The nanobody covered an exposed β-strand edge and the neighboring helix on its target, a UPF0033 domain-containing protein from Chloroflexota. All the structures and changes in binding described here were predicted, and none was measured.

Target sequence: MDRRQSDRTYQLIGCPDFLSHRKGIPMALKQLDVRGEICPYPMMKTVQALKKLSPADQGLEVITDHAPALETIPTQAARLGYQATIEETGSPEWRITLTRS

Starting nanobody: QVQLVESGGGLVQAGGSLRLSCAASGRLSRDAAMGWFRQAPGKEREIVGAILSSGAFTYYADSVRGRVTISRDYAQNTVYLQMNSLKPEDTAVYYCAANHRRIIFHGGGEEVYDYWGQGTQVTVSS

Modelled complex:
């Protein structure tokens, strides 16, 4: 949950958890909340935020309630060297996690 | 224990259509996200597409976009891959994959999937 700290490869029911890239080290992800925004702002703000990341940042978590962003954000992030996962966190609400490839 | 079983593969002529099915057995959650992958001879396995657990978003790889559709039957716990306008390049073993979370990987990323089927062969003749 959200506890996002959680977890992973392990377990499952009712626990977050276990992603292998999260083993033992908290992620240094910046967060960007673009709920309530529509094209082109979720994608534009995401690209701008990715370009501002320092080498110490592992990536960006983007929260959106705009379904077209599920295509546009990962597509543009890939051009900047970021891979994406899309998690459904509400209806309509998604968390797009962008991490360096 | 979760088991995924693909079916519907076979031989088809170029330009033809084929529908693959992936039936899940065991205790796969209705919250599971599902993906389709394929591996052509001599190549690495690549994503074909993925669907969120709710079906609100479906990802398709560029190589198949416009020619395939992923759909889901929650009552039968089955995911389908409808493939149209098939080309010889689509010849591969097709795998379905799942995880227990409401997550898909946009692009490749086999690592987010916990369960995999055995694969079904699709052969497209010229």
């Amino acid at each position: 949950m959200d506890r996002r700290q959680s977890d992973r490869t392990y377990q499952l029911i009712g626990c977050p958890d276990f992603l292998s890239h999260r083993k033992g080290i908290p992620m240094a992800l910046k967060q960007l909340d673009v709920r309530g925004e529509i094209c082109p702002y979720p994608m534009m703000k995401t690209v701008q935020a990715l370009k501002k990341l320092s080498p110490a940042d592992q990536g960006l978590e983007v929260i959106t309630d705009h379904a077209p962003a599920l295509e546009t954000i990962p597509t543009q992030a890939a051009r900047l060297g970021y891979q994406a996962t899309i998690e459904e966190t509400g209806s309509p609400e998604w968390r797009i996690t962008l991490t360096r490839s | 224990q979760v088991q995924l079983v693909e079916s519907g593969g076979g031989l088809v002529q170029a330009g033809g259509s084929l529908r693959l099915s992936c039936a899940a057995s065991g205790r796969l959650s209705r919250d599971a996200a599902m993906g389709w992958f394929r591996q052509a001879p001599g190549k690495e396995r690549e994503i074909v597409g993925a669907i969120l657990s709710s079906g609100a978003f479906t990802y398709y790889a560029d190589s198949v976009r416009g020619r395939v559709t992923i759909s889901r039957d929650y009552a039968q716990n089955t995911v389908y891959l409808q493939m149209n306008s098939l080309k010889p390049e689509d010849t591969a073993v097709y795998y379905c994959a799942a995880n227990h979370r409401r997550i898909i990987f946009h692009g490749g990323g086999e690592e987010v999937y916990d369960y995999w089927g055995q694969g079904t062969q699709v052969t497209v003749s010229s």

Numbering runs sequentially along each chain, with no antibody scheme. In the starting model, the binder's CDR3 paired backbone to backbone with the target strand from Gln83 to Glu88. CDR2 reached both that strand and the helix carrying Leu70, Glu71 and Pro74. Each variant was built on the current lead, meaning the best design up to that point, and all mutations were in the binder.

## Variant 1: R102Y

Arg102 in CDR3 lay against the target's Glu88 and shared a backbone hydrogen bond with it. With R102Y in place, the binder was predicted to underperform the starting design. No reliable docked structure emerged. A flexible, positive side chain probably suited this acidic end of the strand better than a neutral ring.

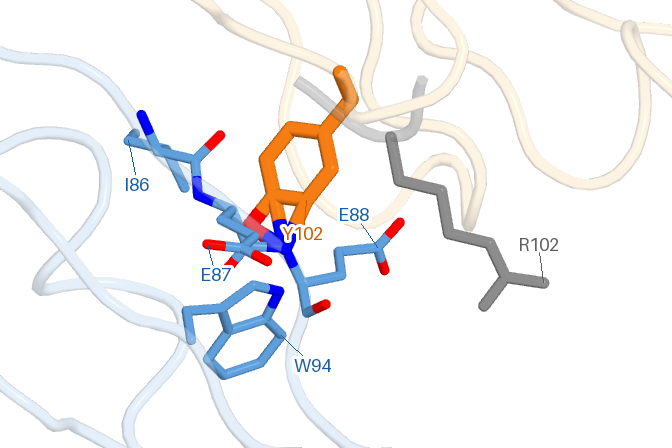
R102Y near the target's Ile86, Glu87, Glu88 and Trp94, with the old side chain gray, the new one orange and target residues blue. The close-ups each come from a single predicted structure, whose polar contacts are dashed; only those that persist from model to model count as bonds in the text.

## Variant 2: S54H + R102H

Ser54 in CDR2 hydrogen-bonded to the target's Glu88 through both backbone and side chain, and Arg102 met the same glutamate. What happened to predicted binding with S54H + R102H was that it went down. The complex could not be modelled with confidence. Two partners of Glu88 had changed at once, so neither could be blamed alone.

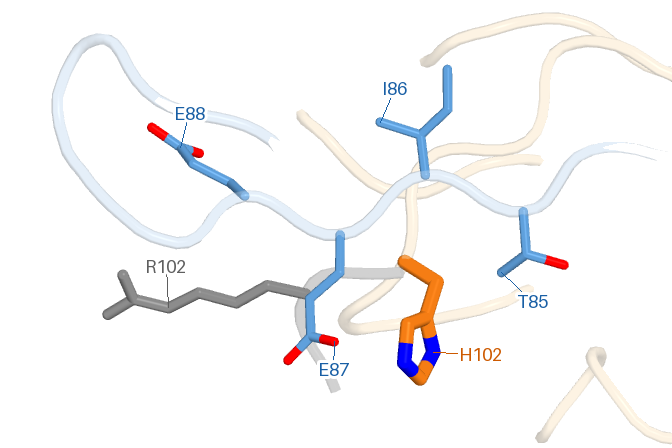
R102H beside the target's Thr85, Ile86, Glu87 and Glu88.

## Variant 3: V112T

Val112, further along CDR3, had no consistent contact with the target. The takeaway for V112T was that computed binding held steady. Threonine made no lasting contact either, so this similarly shaped, more polar residue presumably had little to disturb.

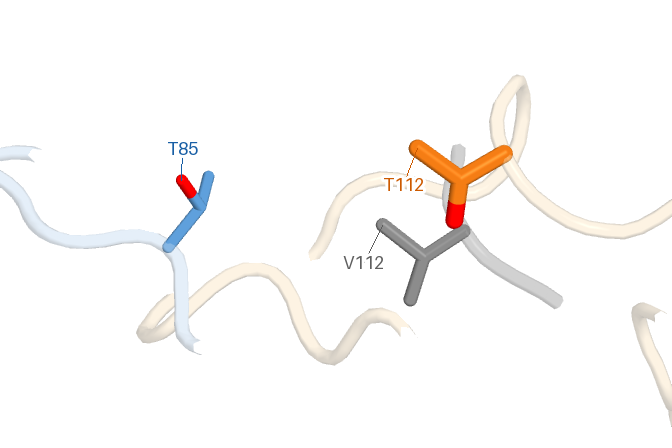
V112T with the target's Thr85.

## Variant 4: H106F

His106 in CDR3 rested on the target's Pro74 and Ala84, where helix meets strand, and paired with the Ala84 backbone. Relative to the current lead, H106F made the modelled interaction neither stronger nor weaker. Phenylalanine kept those contacts, and the binder's Phe105 picked up Ala84. Exchanging one flat ring for a greasier one apparently offered little.

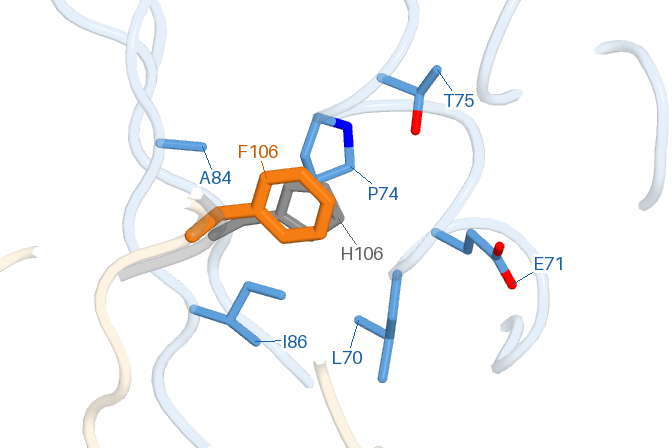
H106F among the target's Leu70, Glu71, Pro74, Thr75, Ala84 and Ile86.

## Variant 5: S54N

This mutation replaced only Ser54, with its hydrogen bonds to the target's Glu88. S54N came out as affinity-preserving in the prediction. Yet Asn54 had no stable contact, and a salt bridge from the framework's Arg65 to the target's Glu71 also disappeared. Both interactions therefore looked dispensable.

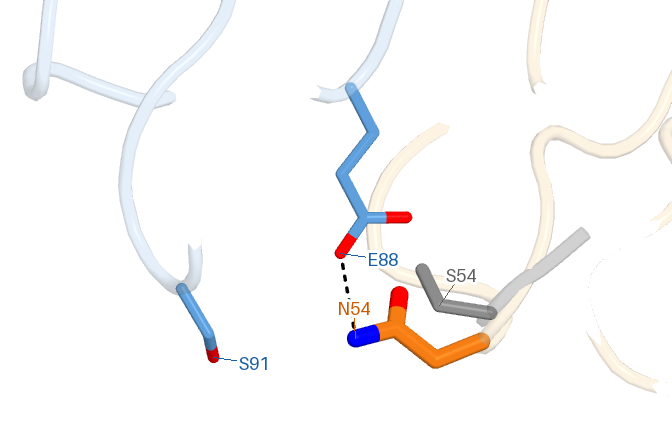
S54N near the target's Glu88 and Ser91.

## Variant 6: I103T

Ile103 in CDR3 lay across the target's Thr85 and Glu87. With I103T in place, the binder was predicted to match the current lead. Threonine only grazed Thr85, Ile86 and Glu87, suggesting that hydrophobic packing on this polar face of the strand contributed little.

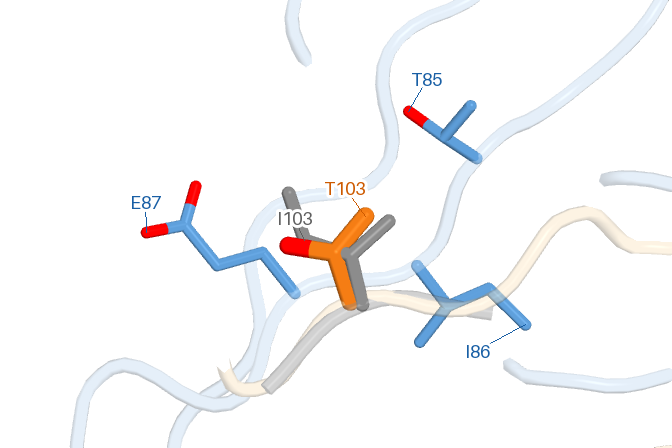
I103T opposite the target's Thr85, Ile86 and Glu87.

## Variant 7: S54T + I103Y

Here the mutations replaced Ser54, bonded to the target's Glu88, and Ile103, which covered Thr85 and Glu87. Predicted binding with S54T + I103Y went down. There was no trustworthy pose to inspect. Either tyrosine's bulk or threonine's extra methyl group could have interfered, and the pair did not separate them.

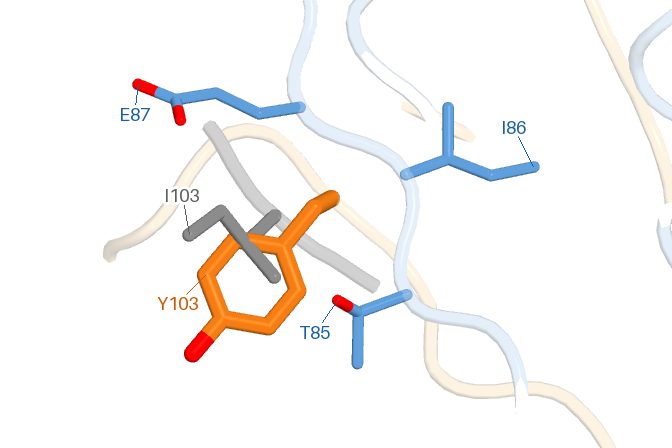
I103Y alongside the target's Thr85, Ile86 and Glu87.

## Variant 8: H106L

His106 still sat on the target's Pro74 and Ala84. The takeaway for H106L was that predicted binding improved greatly, and this variant became the current lead. Leucine kept those contacts and the backbone bond to Ala84 while also reaching Ile86. The binder's Phe105 gained Ala84, and the Arg65 salt bridge to the target's Glu71 was lost.

Since phenylalanine had brought no gain at 106, shape probably mattered as well as hydrophobicity. A branched aliphatic side chain seemed to fit between helix and strand better than either ring.

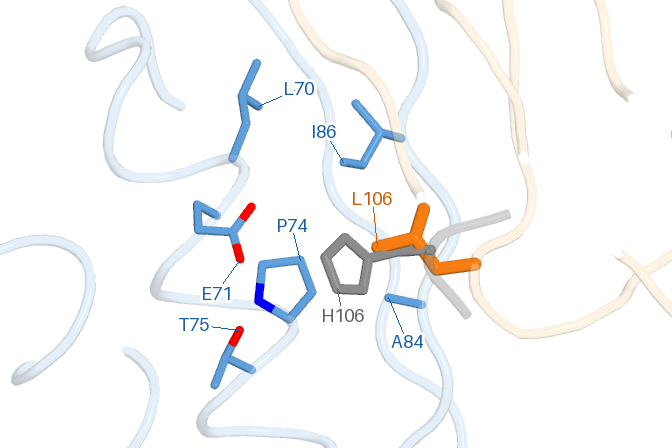
H106L amid the target's Leu70, Glu71, Pro74, Thr75, Ala84 and Ile86.

## Variant 9: L52A

In the current lead, Leu52 of CDR2 pressed against the target's Ile86 and Glu88. Relative to that lead, L52A made the computed interaction much weaker. The binder no longer docked convincingly. Cutting leucine back to a methyl group likely removed cover from Ile86 and support from the nearby binder loops.

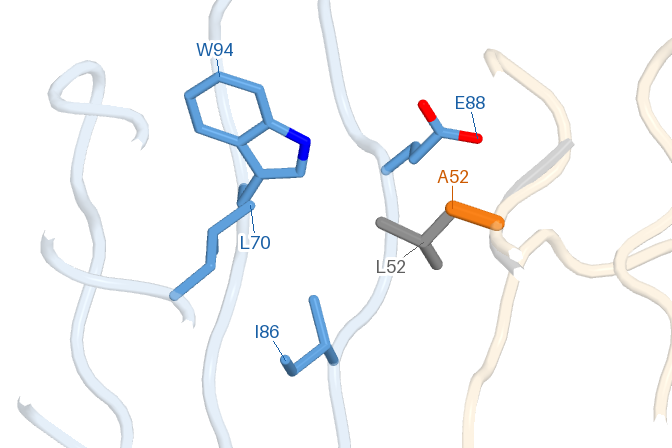
L52A laid onto the earlier design's pose, with the target's Leu70, Ile86, Glu88 and Trp94.

## Variant 10: F57L

Phe57 in CDR2 bridged the target's helix and strand, touching Leu70, Glu71 and Ile86. F57L was predicted to be strongly affinity-lowering. Leu57 held no consistent contact, and the binder's Ser53 lost a hydrogen bond to Glu88. This spot seemed to need the reach and broad face of the ring.

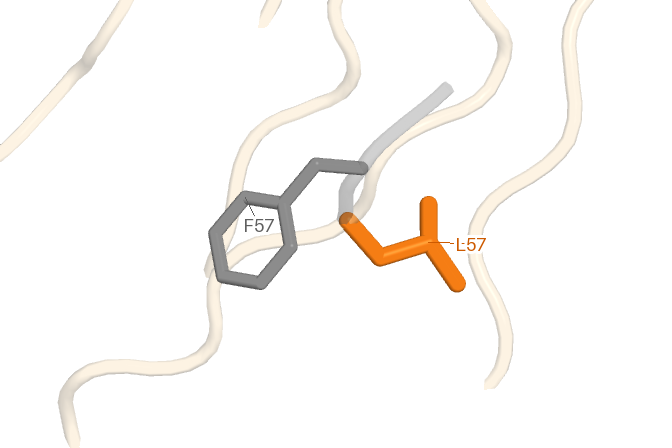
F57L with the old binder laid onto the new pose, where no target residue is close enough to be drawn.

## Variant 11: F105D

Phe105 in CDR3 covered the target's Gln83, Ala84 and Thr85. With F105D in place, the binder was predicted to underperform the current lead by a wide margin. No dependable pose was found. Aspartate probably gave up nonpolar packing while introducing a charge that was costly to shield from water.

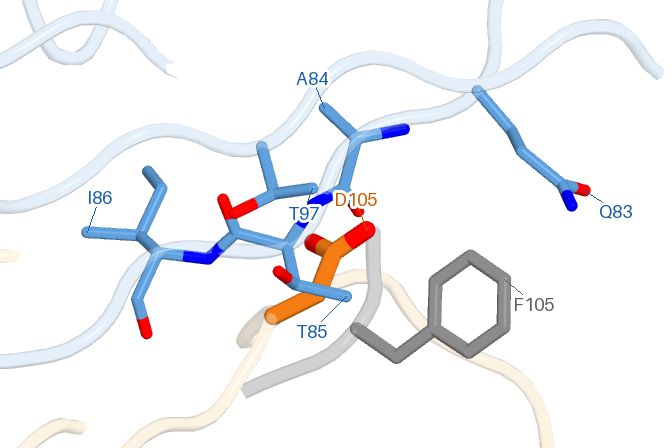
F105D laid onto the earlier design's pose, near the target's Gln83, Ala84, Thr85, Ile86 and Thr97.

## Variant 12: R101N + I104V

Arg101 only brushed the target's Glu87, while Ile104 was paired with the backbone of Ile86. What happened to computed binding with R101N + I104V was that it fell sharply. The docking became uncertain. Losing a positive charge near the glutamate or trimming a side chain in the middle of the paired strand could each have been responsible.

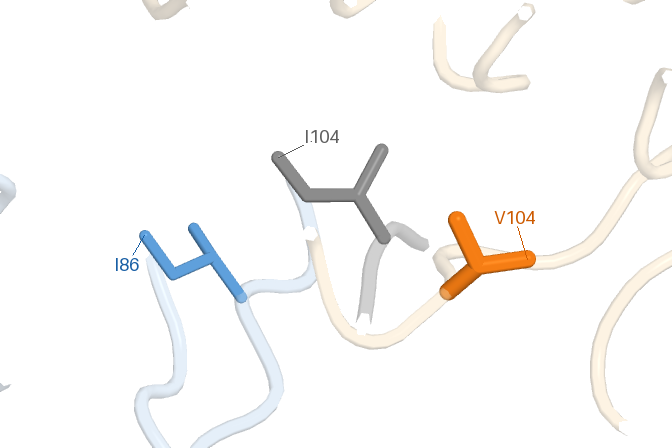
I104V laid onto the earlier design's pose, next to the target's Ile86.

## Variant 13: F105I

This mutation also replaced Phe105, over the target's Gln83, Ala84 and Thr85. The takeaway for F105I was that modelled binding improved, making it the current lead. Isoleucine kept Gln83 and Thr85 but not Ala84. The binder's Leu106 gained a backbone hydrogen bond to Gln83, while Ile103 lost Thr85.

Isoleucine is β-branched and favors extended backbones, so it may have steadied the strand pairing while keeping the nonpolar character that aspartate lacked.

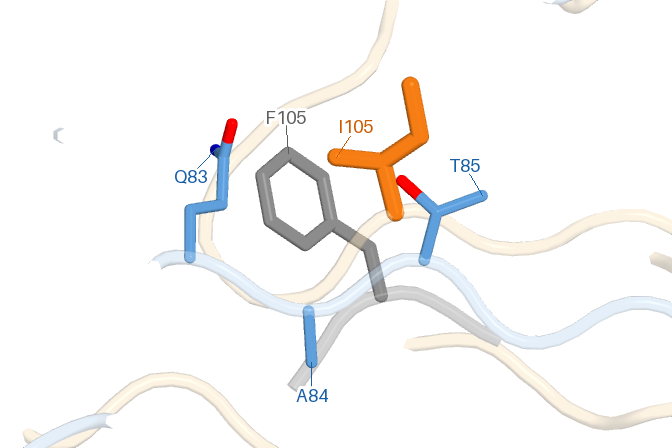
F105I against the target's Gln83, Ala84 and Thr85.

## Variant 14: I103F

By now Ile103 leaned only on the target's Glu87. Relative to the current lead, I103F made the predicted interaction far weaker. Phenylalanine touched both Thr85 and Glu87, but the binder's Leu52 lost Ile86. The contacts did not fully explain the drop, though a bulky ring may have nudged the binder out of position.

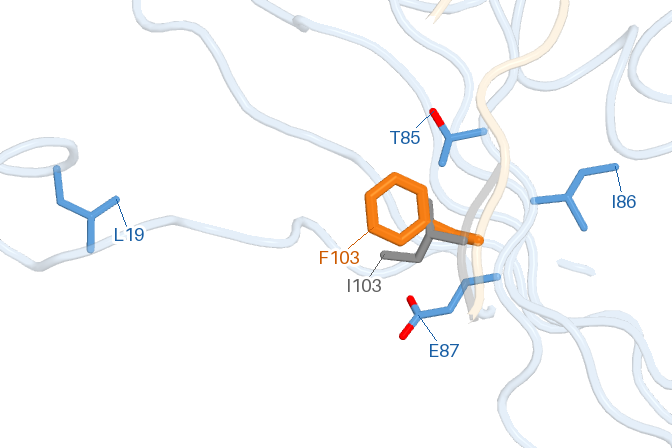
I103F with the target's Leu19, Thr85, Ile86 and Glu87.

## Variant 15: A32S

Ala32 in CDR1 had no persistent contact with the target. A32S was computed to be severely affinity-lowering. No credible complex emerged, and no direct contact accounted for that. One possibility was that the added hydroxyl disturbed how the binder's loops packed together.

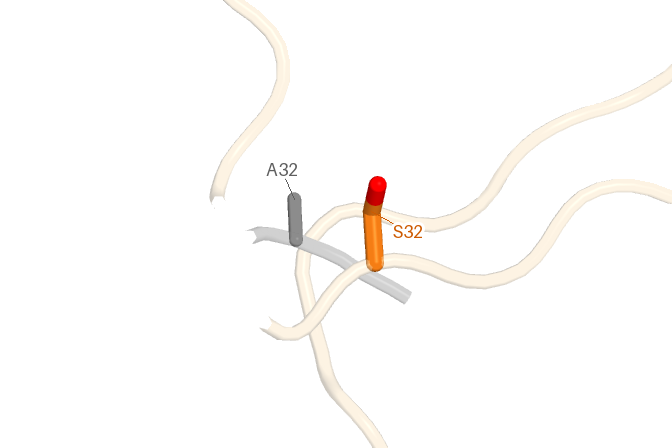
A32S, with no target residue near enough to be drawn.

## Variant 16: T58R

Thr58 in CDR2 made only glancing contact with the target's Glu71. With T58R in place, the binder was expected to bind about as well as the current lead. Arginine stayed just as peripheral and formed no salt bridge, so the opposite charge nearby apparently added little. The binder's Leu52 lost Ile86 here too, showing that this loss need not bring a predicted penalty.

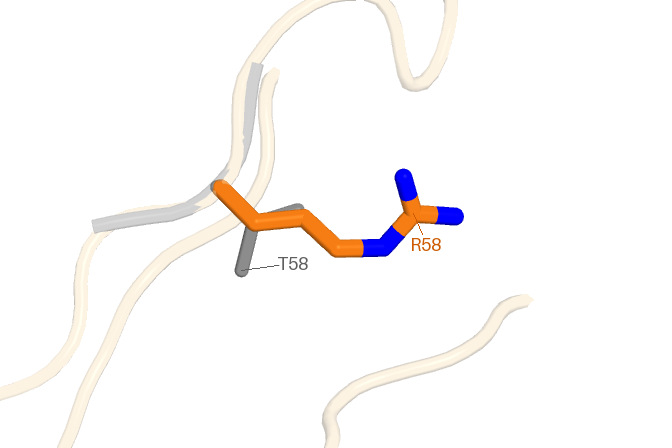
T58R, with no target residue within drawing range.

## Variant 17: R30S + I103T

Arg30 in CDR1 had no regular target contact, and Ile103 rested on the target's Glu87. Predicted binding with R30S + I103T went up, and the pair was carried into the current lead. Ser30 made no steady contact either, and Thr103 just skimmed Thr85, Ile86 and Glu87, so the contacts offered no clear explanation. I103T had been neutral in the starting design, but the background had since changed, and neither mutation could take sole credit.

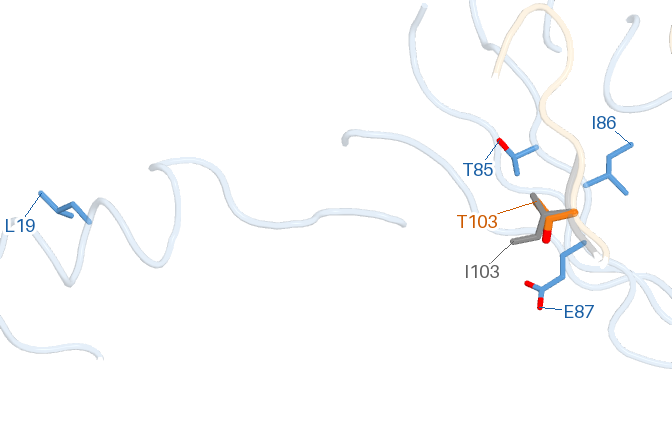
I103T near the target's Leu19, Thr85, Ile86 and Glu87.

## Variant 18: R101K + L106V

Arg101 grazed the target's Glu87. Leu106 nestled against Pro74, Ala84 and Ile86, with backbone hydrogen bonds to Gln83 and Ala84. The takeaway for R101K + L106V was that computed binding held steady, so the lead was unchanged. Lysine still brushed Glu87, and valine kept everything except the Gln83 bond. Preserving the charge at 101 and a branched aliphatic group at 106 was plausibly enough.

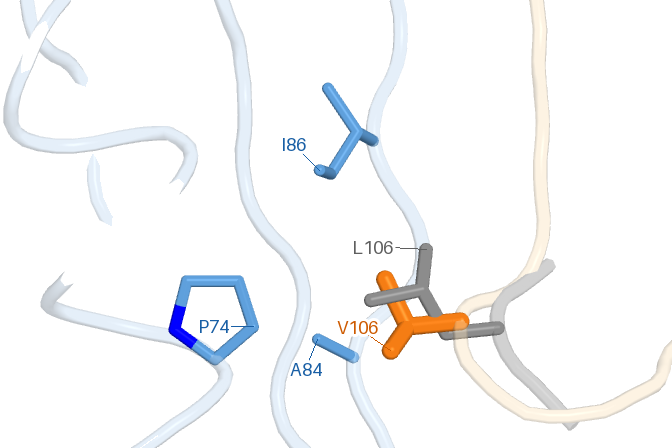
L106V against the target's Pro74, Ala84 and Ile86.

## What the predictions favored

The best design was variant 17, carrying R30S + I103T + F105I + L106 from the earlier H106L. It had a confidently modelled interface and was predicted to bind far better than the starting nanobody.

Final nanobody: QVQLVESGGGLVQAGGSLRLSCAASGRLSSDAAMGWFRQAPGKEREIVGAILSSGAFTYYADSVRGRVTISRDYAQNTVYLQMNSLKPEDTAVYYCAANHRRTIILGGGEEVYDYWGQGTQVTVSS

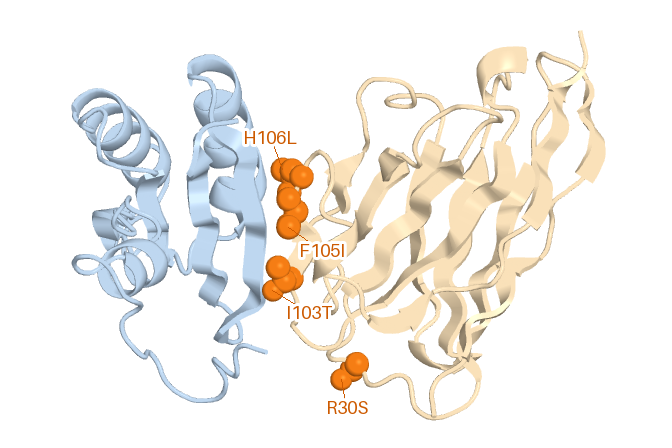
The whole final complex, with the target pale blue, the binder pale orange and the side chains that differ from the start as orange spheres.

The predictions favored a CDR3 that extended the target's sheet, with binder positions 102, 104 and 106 pairing with the backbones of Glu88, Ile86 and Ala84. Branched aliphatic side chains did best at 105, where isoleucine covered the target's Gln83 and Thr85, and at 106, where leucine met Pro74, Ala84 and Ile86. Arginine remained the choice at 102, and Ile104 was retained, though never tested alone. Position 103 suited a modest β-branched residue such as threonine or isoleucine.

In CDR2, the models favored leucine at 52 and an aromatic ring at 57, both packed around the target's Ile86. The binder's Ser53 and Ser54 hydrogen-bonded to Glu88, although Ser54 was replaceable by asparagine, and Ala56 touched the target's Trp94.

The changes to avoid, by these predictions, were shrinking 52 or 57, putting a ring at 102 or 103, placing a negative charge at 105, and adding a hydroxyl at 32, even though that position made no steady contact with the target.